# Side-chain chemistry of a nanobody against a DUF3019 domain-containing protein

A site made of strands and loops offers both nonpolar side chains and polar backbone groups, and a binder must cover the former without depriving the latter of hydrogen bonds. Here a nanobody faces such a site on a DUF3019 domain-containing protein. All structures and outcomes are computed predictions, with nothing measured in a laboratory.

Target sequence: MYFRRWCYLLLAYPGTLLAEAPQEVTALSAIPNTCVALREGRHCYTEVVLSWQQPTIGNYCLRDATSKYIMQCWLKQQHGVFNYAFDSEQSLSFELFDSNTAKVIATTEVKLQWVYQNRQKKRRWRLF

Starting nanobody: EVQLLESGGGLVQPGGSLRLSCAASGFTFDILIMSWVRQAPGKGPEWVSGIILNNGQTYYADSVKGRFTISRDNSKNTLYLQMNSLRAEDTAVYYCAKGFFDYNTGPFDYRGQGTLVTVSS

Predicted complex (target, then binder):
């Protein structure tokens, strides 16, 4: 015989609020998440730090979302970092996936942006 | 169809060495993870080692780290396991498998019939 009294009390425990408030914690992130090139169509080069975290220890891998090229796996981990040498003429997306089930857990994108959109147009800048 | 064929097993004394091979066919040997898994008599399967085929990055179970080396030759669609400093507890049927194996997530998508390694005096 067991009782469940706090089950409901806990449920009434406004979570504390807090619990839900927060976390903007992203399962997979890229910093920076943007590469800025001078002209459309040119390669952009930047070092991107890809970071991931999960609430449970597991076997996780990071790959390019389009080519499926696997960059690194982490066994029995819940956090990891990969330094990616971004060199591309287009935006790239990355996936964190469970290496045992192959399920995609999270995605992130490194966007490519241009300072100049077209040489025939009047110049417009969103310089950073 | 996908086929995996393990070979290279045999009887060896403690401290000895063996090299296992896994010939793969019927799928693209490129952007996958391949593993060696072993099953000792009366025991459940145990993941031994894995490799990312596209870049050669390797992973090992603690029980074999420093003694076993996984490798591959993508041009031959072949996976290898070099086993050194063999111990009696390494006695098992060894399988190669496509993907990682986790005891709690169920069986591999694909595996061969295995090759027996016996380590005995």
């Amino acid at each position: 015989m067991y009782f469940r009294r706090w089950c409901y009390l806990l449920l009434a425990y406004p979570g504390t609020l807090l619990a839900e408030a927060p976390q903007e914690v992203t399962a997979l992130s890229a910093i920076p998440n943007t590469c800025v090139a001078l002209r459309e169509g040119r390669h952009c080069y930047t070092e991107v730090v890809l970071s991931w975290q999960q609430p449970t220890i597991g076997n996780y891998c990071l790959r390019d979302a389009t080519s499926k090229y696997i960059m690194q796996c982490w066994l029995k981990q819940q956090h990891g970092v990969f330094n990616y040498a971004f060199d591309s003429e287009q935006s790239l997306s990355f996936e964190l996936f469970d290496s045992n089930t192959a399920k995609v857990i999270a995605t992130t994108e490194v966007k490519l942006q241009w300072v100049y959109q077209n040489r025939q147009k009047k110049r417009r800048w969103r310089l950073f | 169809e996908v086929q995996l064929l393990e070979s290279g097993g045999g009887l060896v004394q403690p401290g000895g060495s063996l090299r296992l091979s896994c010939a793969a066919s019927g799928f693209t040997f490129d952007i996958l993870i391949m593993s060696w898994v072993r099953q000792a008599p009366g025991k459940g399967p145990e993941w031994v080692s894995g490799i990312i085929l596209n870049n050669g990055q390797t992973y090992y179970a603690d029980s074999v780290k420093g003694r076993f080396t996984i490798s591959r030759d993508n041009s031959k669609n072949t996976l290898y396991l070099q086993m050194n400093s063999l111990r009696a507890e390494d006695t098992a049927v060894y399988y190669c498998a496509k993907g990682f194996f986790d005891y709690n997530t169920g069986p591999f998508d694909y595996r061969g019939q295995g090759t027996l390694v016996t380590v005995s005096s």

Numbering is sequential along each chain, not by an antibody scheme. All mutations are in the binder, and each step starts from the current lead, the best design so far.

## CDR2 and the neighboring loops

Step 1 mutates tyrosine 59 to isoleucine. The tyrosine lies against target Cys73 and Leu75 and hydrogen-bonds to the Cys73 backbone. Predicted affinity stands far below that of the starting design. No reliable pose emerges, but isoleucine lacks both the ring and the hydroxyl, a plausible cause.

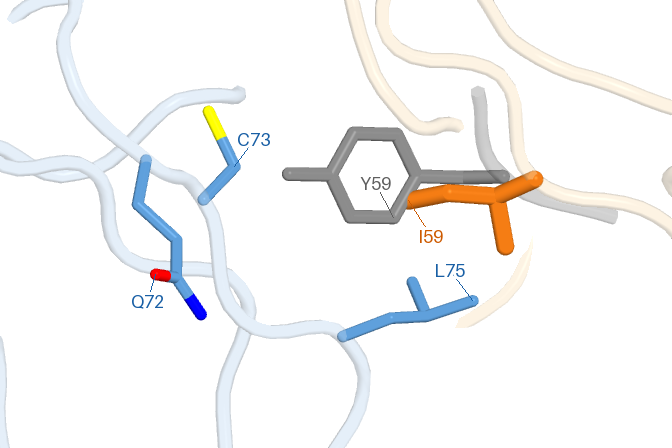
Tyrosine 59 to isoleucine near target Gln72, Cys73 and Leu75, with the old side chain gray, the new orange and target residues blue. In every panel, a dashed line is a polar contact in that particular model; only those that persist from model to model count as bonds in the text.

Step 2 changes isoleucine 33 to phenylalanine and asparagine 54 to leucine. Ile33 rests on target Ile70, while Asn54 touches target Tyr69 and bonds to the Ile70 backbone. Modelled binding worsens sharply, and the pose is uncertain. Crowding or a lost hydrogen bond could be responsible.

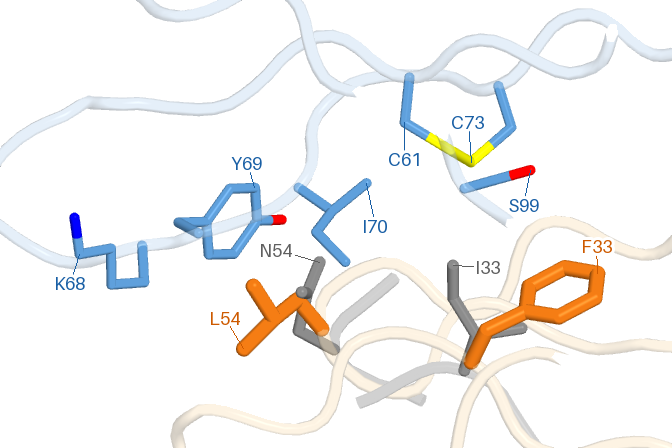
Isoleucine 33 to phenylalanine and asparagine 54 to leucine, overlaid on the earlier pose near target Tyr69 and Ile70.

Step 3 pairs glutamine 57 to threonine with tyrosine 59 to leucine. Gln57 grazes target Met71, Gln72 and Cys73, beside the Tyr59 contacts. The pair leaves the predicted hold much looser, without a dependable pose. Step 1 makes loss of the tyrosine the likelier cause.

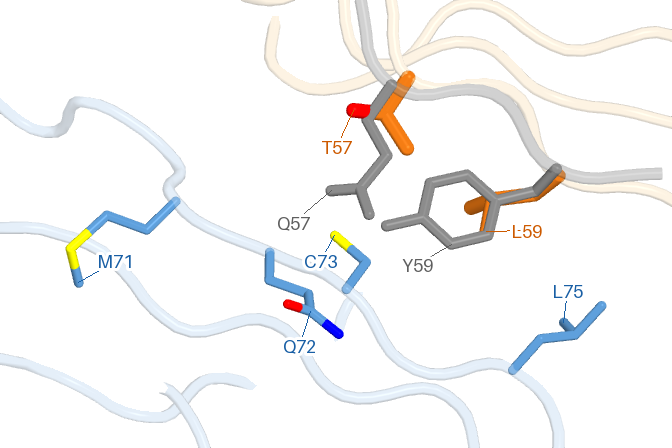
Glutamine 57 to threonine and tyrosine 59 to leucine, with target Met71, Gln72, Cys73 and Leu75.

Step 4 mutates asparagine 55, which hydrogen-bonds to the backbone of target Ile70 and Met71, to serine. This variant is predicted to bind far worse. Ser55 makes no lasting contact and the pose shifts: binder Leu32 meets Ile70, while Asn54 loses its bond there. Serine is probably too short to replace the amide.

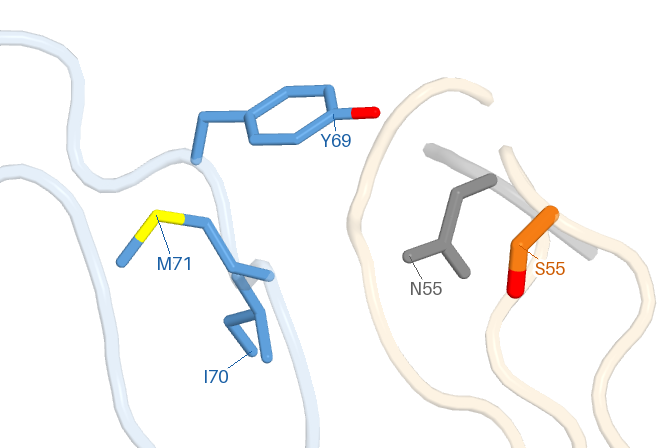
Asparagine 55 to serine, with target Tyr69, Ile70 and Met71.

Step 5 changes tyrosine 59, the partner of target Cys73 and Leu75, to arginine. Computed affinity falls far below the current lead's. No pose is trustworthy, though a flexible, charged chain likely suits this nonpolar patch poorly.

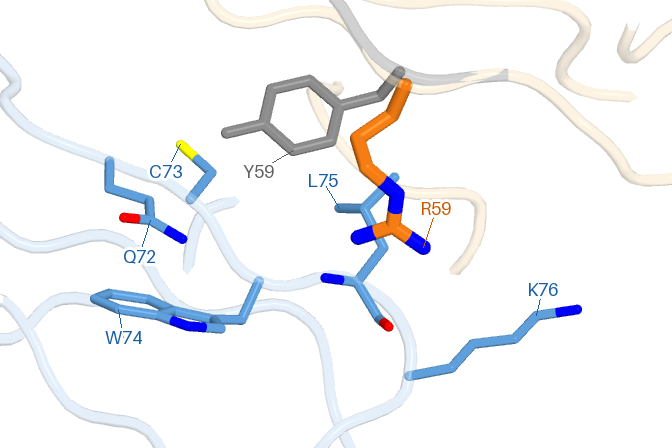
Tyrosine 59 to arginine, overlaid on the earlier pose near target Cys73, Trp74 and Leu75.

Step 6 combines asparagine 54 to methionine with aspartate 102 to histidine. Asn54 bonds to the target's Ile70 backbone, and Asp102, in CDR3, to target Asn100. Predicted binding deteriorates greatly, with no settled pose. Methionine cannot reproduce the amide's hydrogen bonding, but either mutation may be responsible.

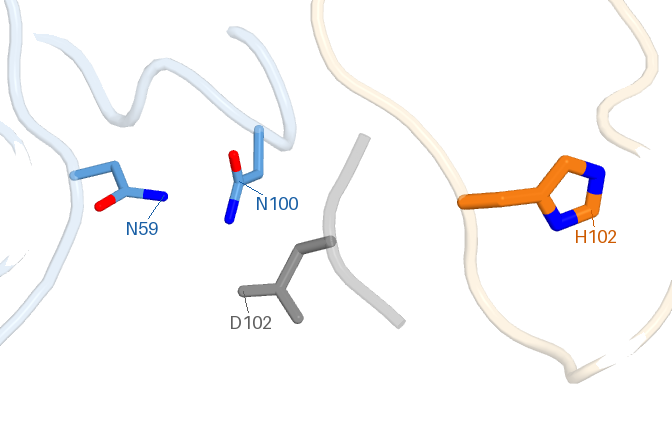
Aspartate 102 to histidine, overlaid on the earlier pose near target Asn59 and Asn100.

## Across the three binding loops

Step 7 changes isoleucine 33 to valine in CDR1 and phenylalanine 101 to proline in CDR3. Ile33 contacts target Ile70, while Phe101 has no consistent partner. The modelled hold becomes tighter, and this variant becomes the current lead.

Val33 lightly touches target Cys61, Ile70, Cys73 and Ser99, and Pro101 grazes target Asn59 and Asn100. The backbone of binder Phe100 gains hydrogen bonds to target Asn59 and the Ser99 backbone. Binder Asn54 settles against Ile70, although Asn55 loses its bond to target Met71. Proline may brace CDR3 and valine may ease the fit, but their contributions are not separated.

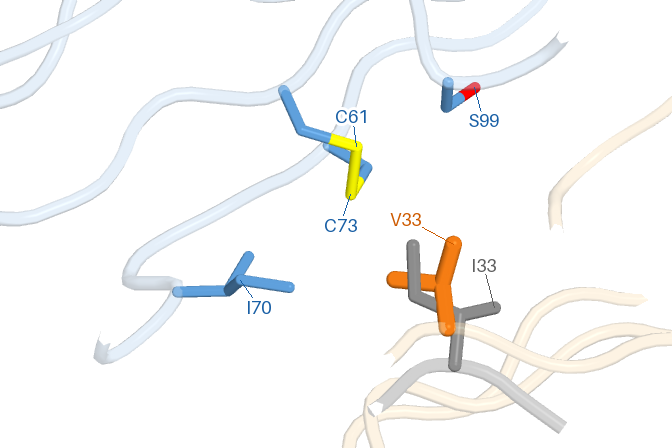
Isoleucine 33 to valine, with target Cys61, Ile70, Cys73 and Ser99.

Step 8 mutates leucine 32 to valine and proline 101 to lysine. Leu32 brushes target Ile70, and Pro101 target Asn59 and Asn100. The variant is expected to bind much worse and has no reliable pose. A more flexible CDR3 is one possible cause.

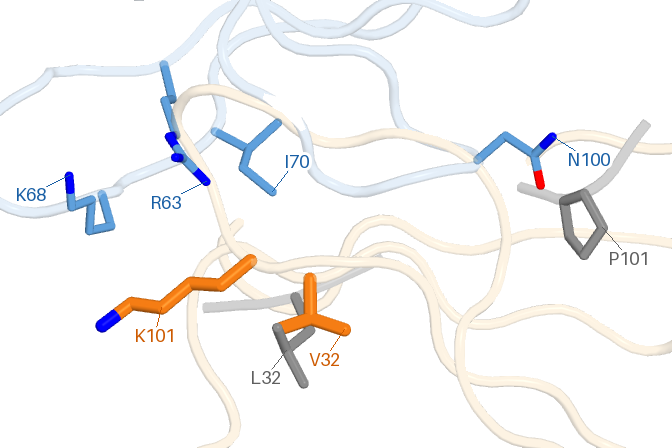
Leucine 32 to valine and proline 101 to lysine, overlaid on the earlier pose near target Ile70 and Asn100.

Step 9 changes asparagine 55, still bonded to the target's Ile70 backbone, to tryptophan. Predicted affinity stands below the current lead's. Trp55 keeps that bond and adds packing against target Tyr69, so the contacts do not explain the decline.

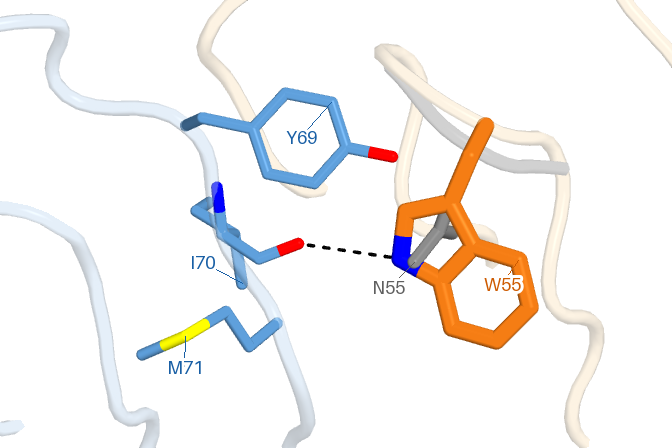
Asparagine 55 to tryptophan, with target Tyr69, Ile70 and Met71.

Step 10 mutates valine 33, in light contact around target Ile70 and Cys73, to phenylalanine. Computed binding worsens greatly. Phe33 reaches target Cys73 and Leu75, while binder Phe100 loses its packing on Cys73. The two rings appear to compete for one patch.

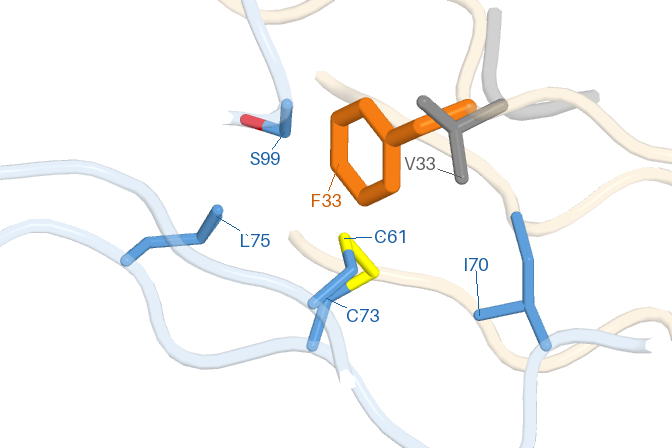
Valine 33 to phenylalanine, with target Ile70, Cys73 and Leu75.

Step 11 changes isoleucine 52 and glutamine 57, both in CDR2, to leucine. Ile52 covers target Ile70, Gln72 and Cys73, and Gln57 skims Met71 and Gln72. The predicted hold is far looser. Leu52 no longer packs against Gln72, and Leu57 finds no steady partner. Binder Ile31 also loses target Lys68, and Phe100 its bond to target Ser99. Isoleucine's branching may matter at 52, though it is not tested alone.

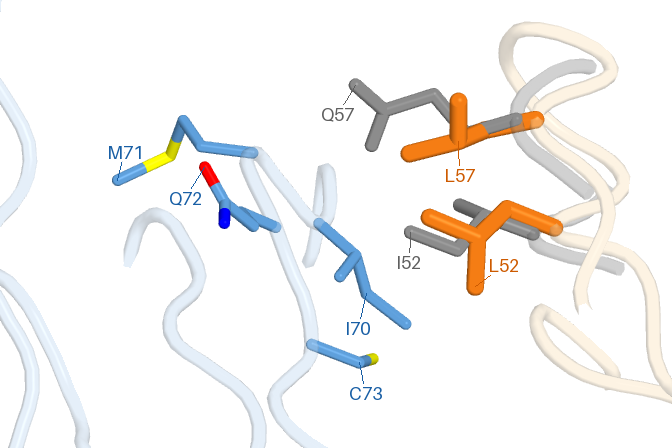
Isoleucine 52 and glutamine 57 to leucine, with target Ile70, Met71, Gln72 and Cys73.

Step 12 pairs proline 101 to phenylalanine with tyrosine 103 to alanine. Pro101 grazes target Asn59 and Asn100, while Tyr103 makes no persistent contact. The modelled interface binds far worse. Phe101 keeps the light contacts and binder Phe100 gains a bond to target Asn100, but binder Tyr59 loses its packing against Cys73. Altered CDR3 shape may be the cause.

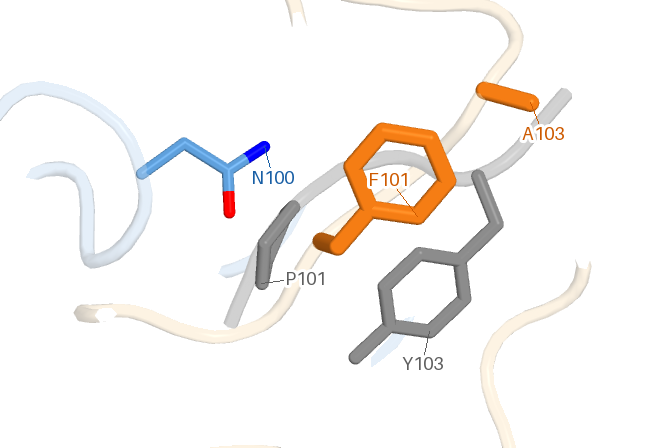
Proline 101 to phenylalanine and tyrosine 103 to alanine, with target Asn100.

## CDR1 and the patch around target Cys73

Step 13 mutates phenylalanine 29, which has no stable target contact, to aspartate. Predicted affinity lies far below the current lead's. Asp29 also lacks a partner. Binder Leu32 gains target Lys68 and Ile70, Ile31 loses Lys68, and the Asp102 backbone bonds to target Asn100. Phenylalanine here commonly anchors CDR1 in the nanobody core, so a charge probably distorts the loop.

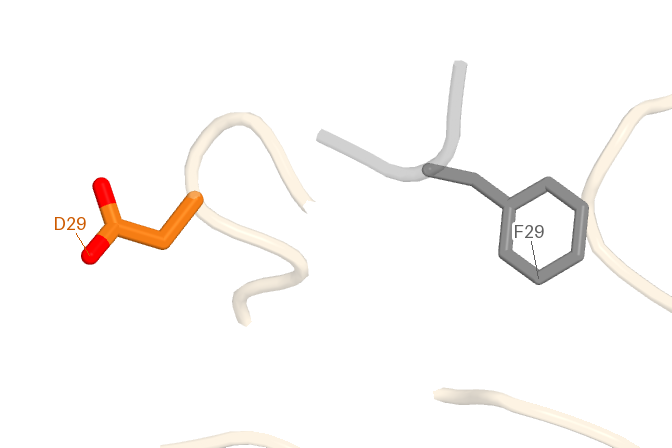
Phenylalanine 29 to aspartate, with the earlier binder overlaid on the new pose and no target residue close enough to draw.

Step 14 changes leucine 32 to methionine and phenylalanine 100 to leucine. Leu32 brushes target Ile70, and Phe100 lies against target Asn59, Cys73, Leu75 and Ser99. Predicted binding worsens. Both positions keep their contacts, including the backbone bonds, and binder Val33 gains packing on Ile70. The contacts give no explanation, though a ring may fill the space better.

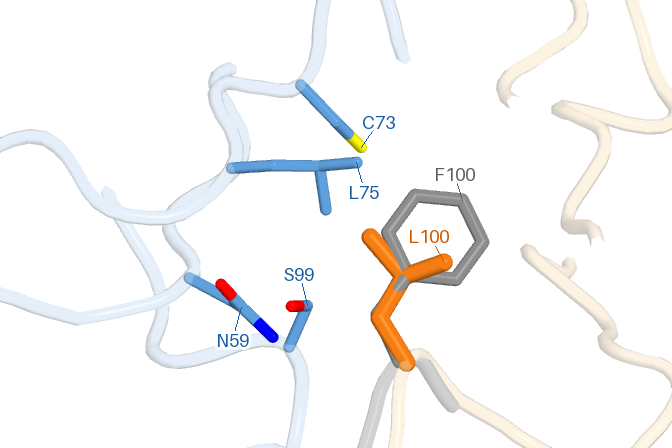
Phenylalanine 100 to leucine, with target Asn59, Cys73, Leu75 and Ser99.

Step 15 mutates isoleucine 31, which rests on target Lys68, to tyrosine. This leaves the computed hold tighter, and the variant becomes the current lead. Tyr31 covers both Lys68 and target Tyr69, and binder Asn55 regains its bond to the Met71 backbone. The broad ring likely spans more of this target loop.

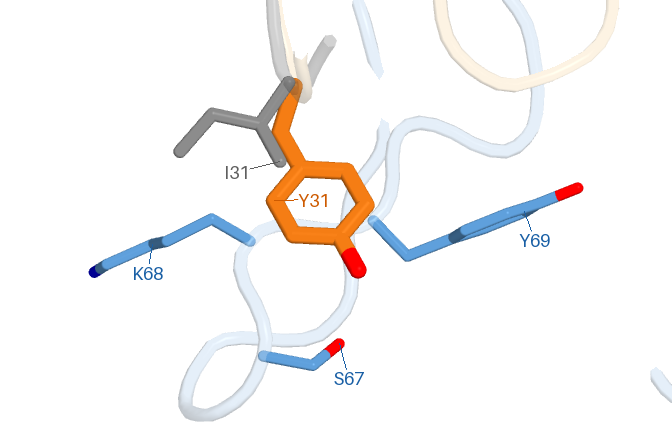
Isoleucine 31 to tyrosine, with target Ser67, Lys68 and Tyr69.

Step 16 combines tyrosine 31 to glycine with leucine 32 to proline. Tyr31 contacts target Lys68 and Tyr69, and Leu32 skims Ile70. The variant is predicted to bind far worse. Pro32 presses against Ile70, but Gly31 makes no lasting contact. Both the missing ring and a changed loop shape may contribute.

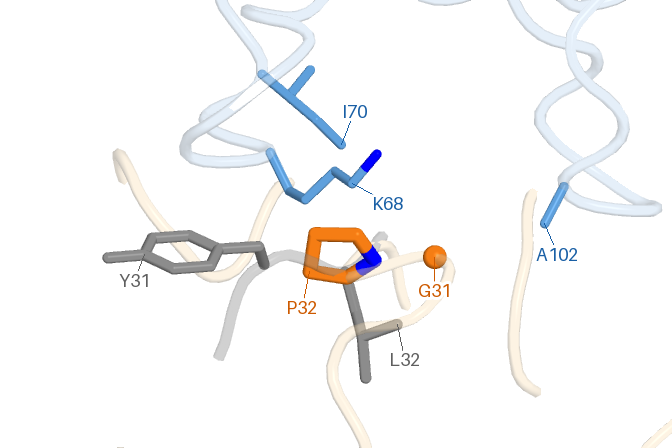
Tyrosine 31 to glycine and leucine 32 to proline, with the earlier binder overlaid on the new pose near target Lys68 and Ile70.

Step 17 changes tyrosine 59 to leucine and proline 101 to serine. Tyr59 engages target Cys73 and Leu75, and Pro101 grazes target Asn59 and Asn100. Expected affinity stands far below the current lead's. Leu59 only brushes Cys73, and Ser101 skims target Ser99 and Asn100. Binder Asn54 loses packing on Ile70, and Asn55 and Phe100 lose their bonds to target Ile70 and Asn59, respectively. The pair seems to unsettle both CDR2 and CDR3.

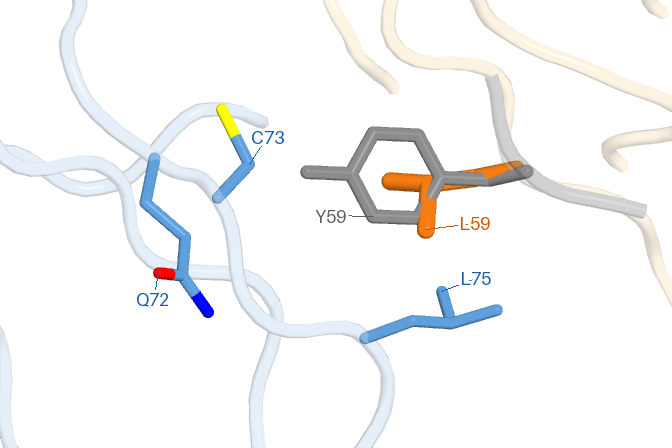
Tyrosine 59 to leucine, with target Gln72, Cys73 and Leu75.

Step 18 mutates tyrosine 31, lying across target Lys68 and Tyr69, to threonine. Modelled binding worsens. Thr31 makes only glancing contact with target Lys68 and Ile70, and binder Asn55 loses its Met71 bond. Threonine probably lacks the necessary reach.

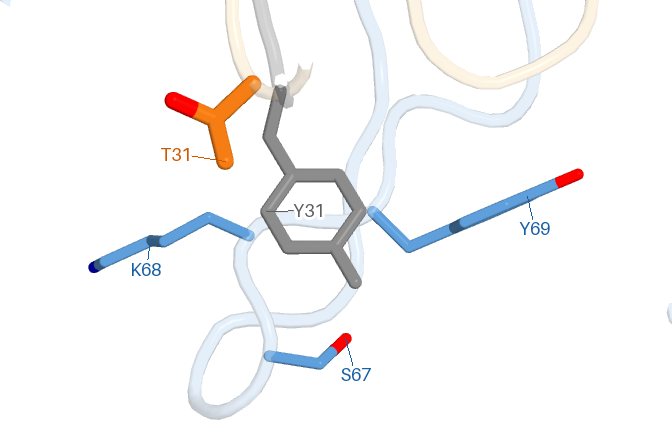
Tyrosine 31 to threonine, with target Ser67, Lys68 and Tyr69.

## The whole interface

The best design comes from step 15 and carries isoleucine 31 to tyrosine, isoleucine 33 to valine and phenylalanine 101 to proline. It is predicted to bind far better than the starting nanobody, with a confidently modelled interface.

Final sequence: EVQLLESGGGLVQPGGSLRLSCAASGFTFDYLVMSWVRQAPGKGPEWVSGIILNNGQTYYADSVKGRFTISRDNSKNTLYLQMNSLRAEDTAVYYCAKGFPDYNTGPFDYRGQGTLVTVSS

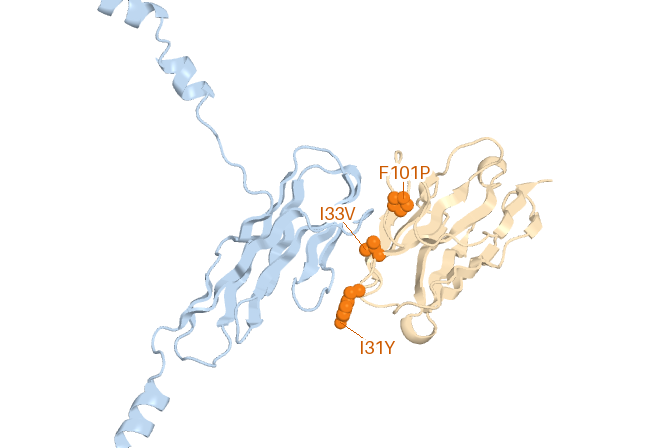
The final complex, with the target pale blue, the binder pale orange and the side chains that differ from the start as orange spheres.

The predictions favor a binder that hydrogen-bonds to the target backbone at Ile70, Met71 and Cys73 while covering the nearby side chains. In CDR2, the amides of Asn54 and Asn55 and the phenol of Tyr59 supply those bonds. Binder Ile52, Phe100 and framework Trp47, which is never varied, provide nonpolar packing from target Ile70 to Leu75. A broad aromatic side chain at binder position 31 suits target Lys68 and Tyr69, and compact Val33 and rigid Pro101 are favored as a pair.

The predictions disfavor an aliphatic or charged residue at binder position 59, serine or tryptophan at 55, a large ring at 33 and a small side chain at 31. They also disfavor aspartate in place of Phe29, which appears to support the interface without steadily touching the target.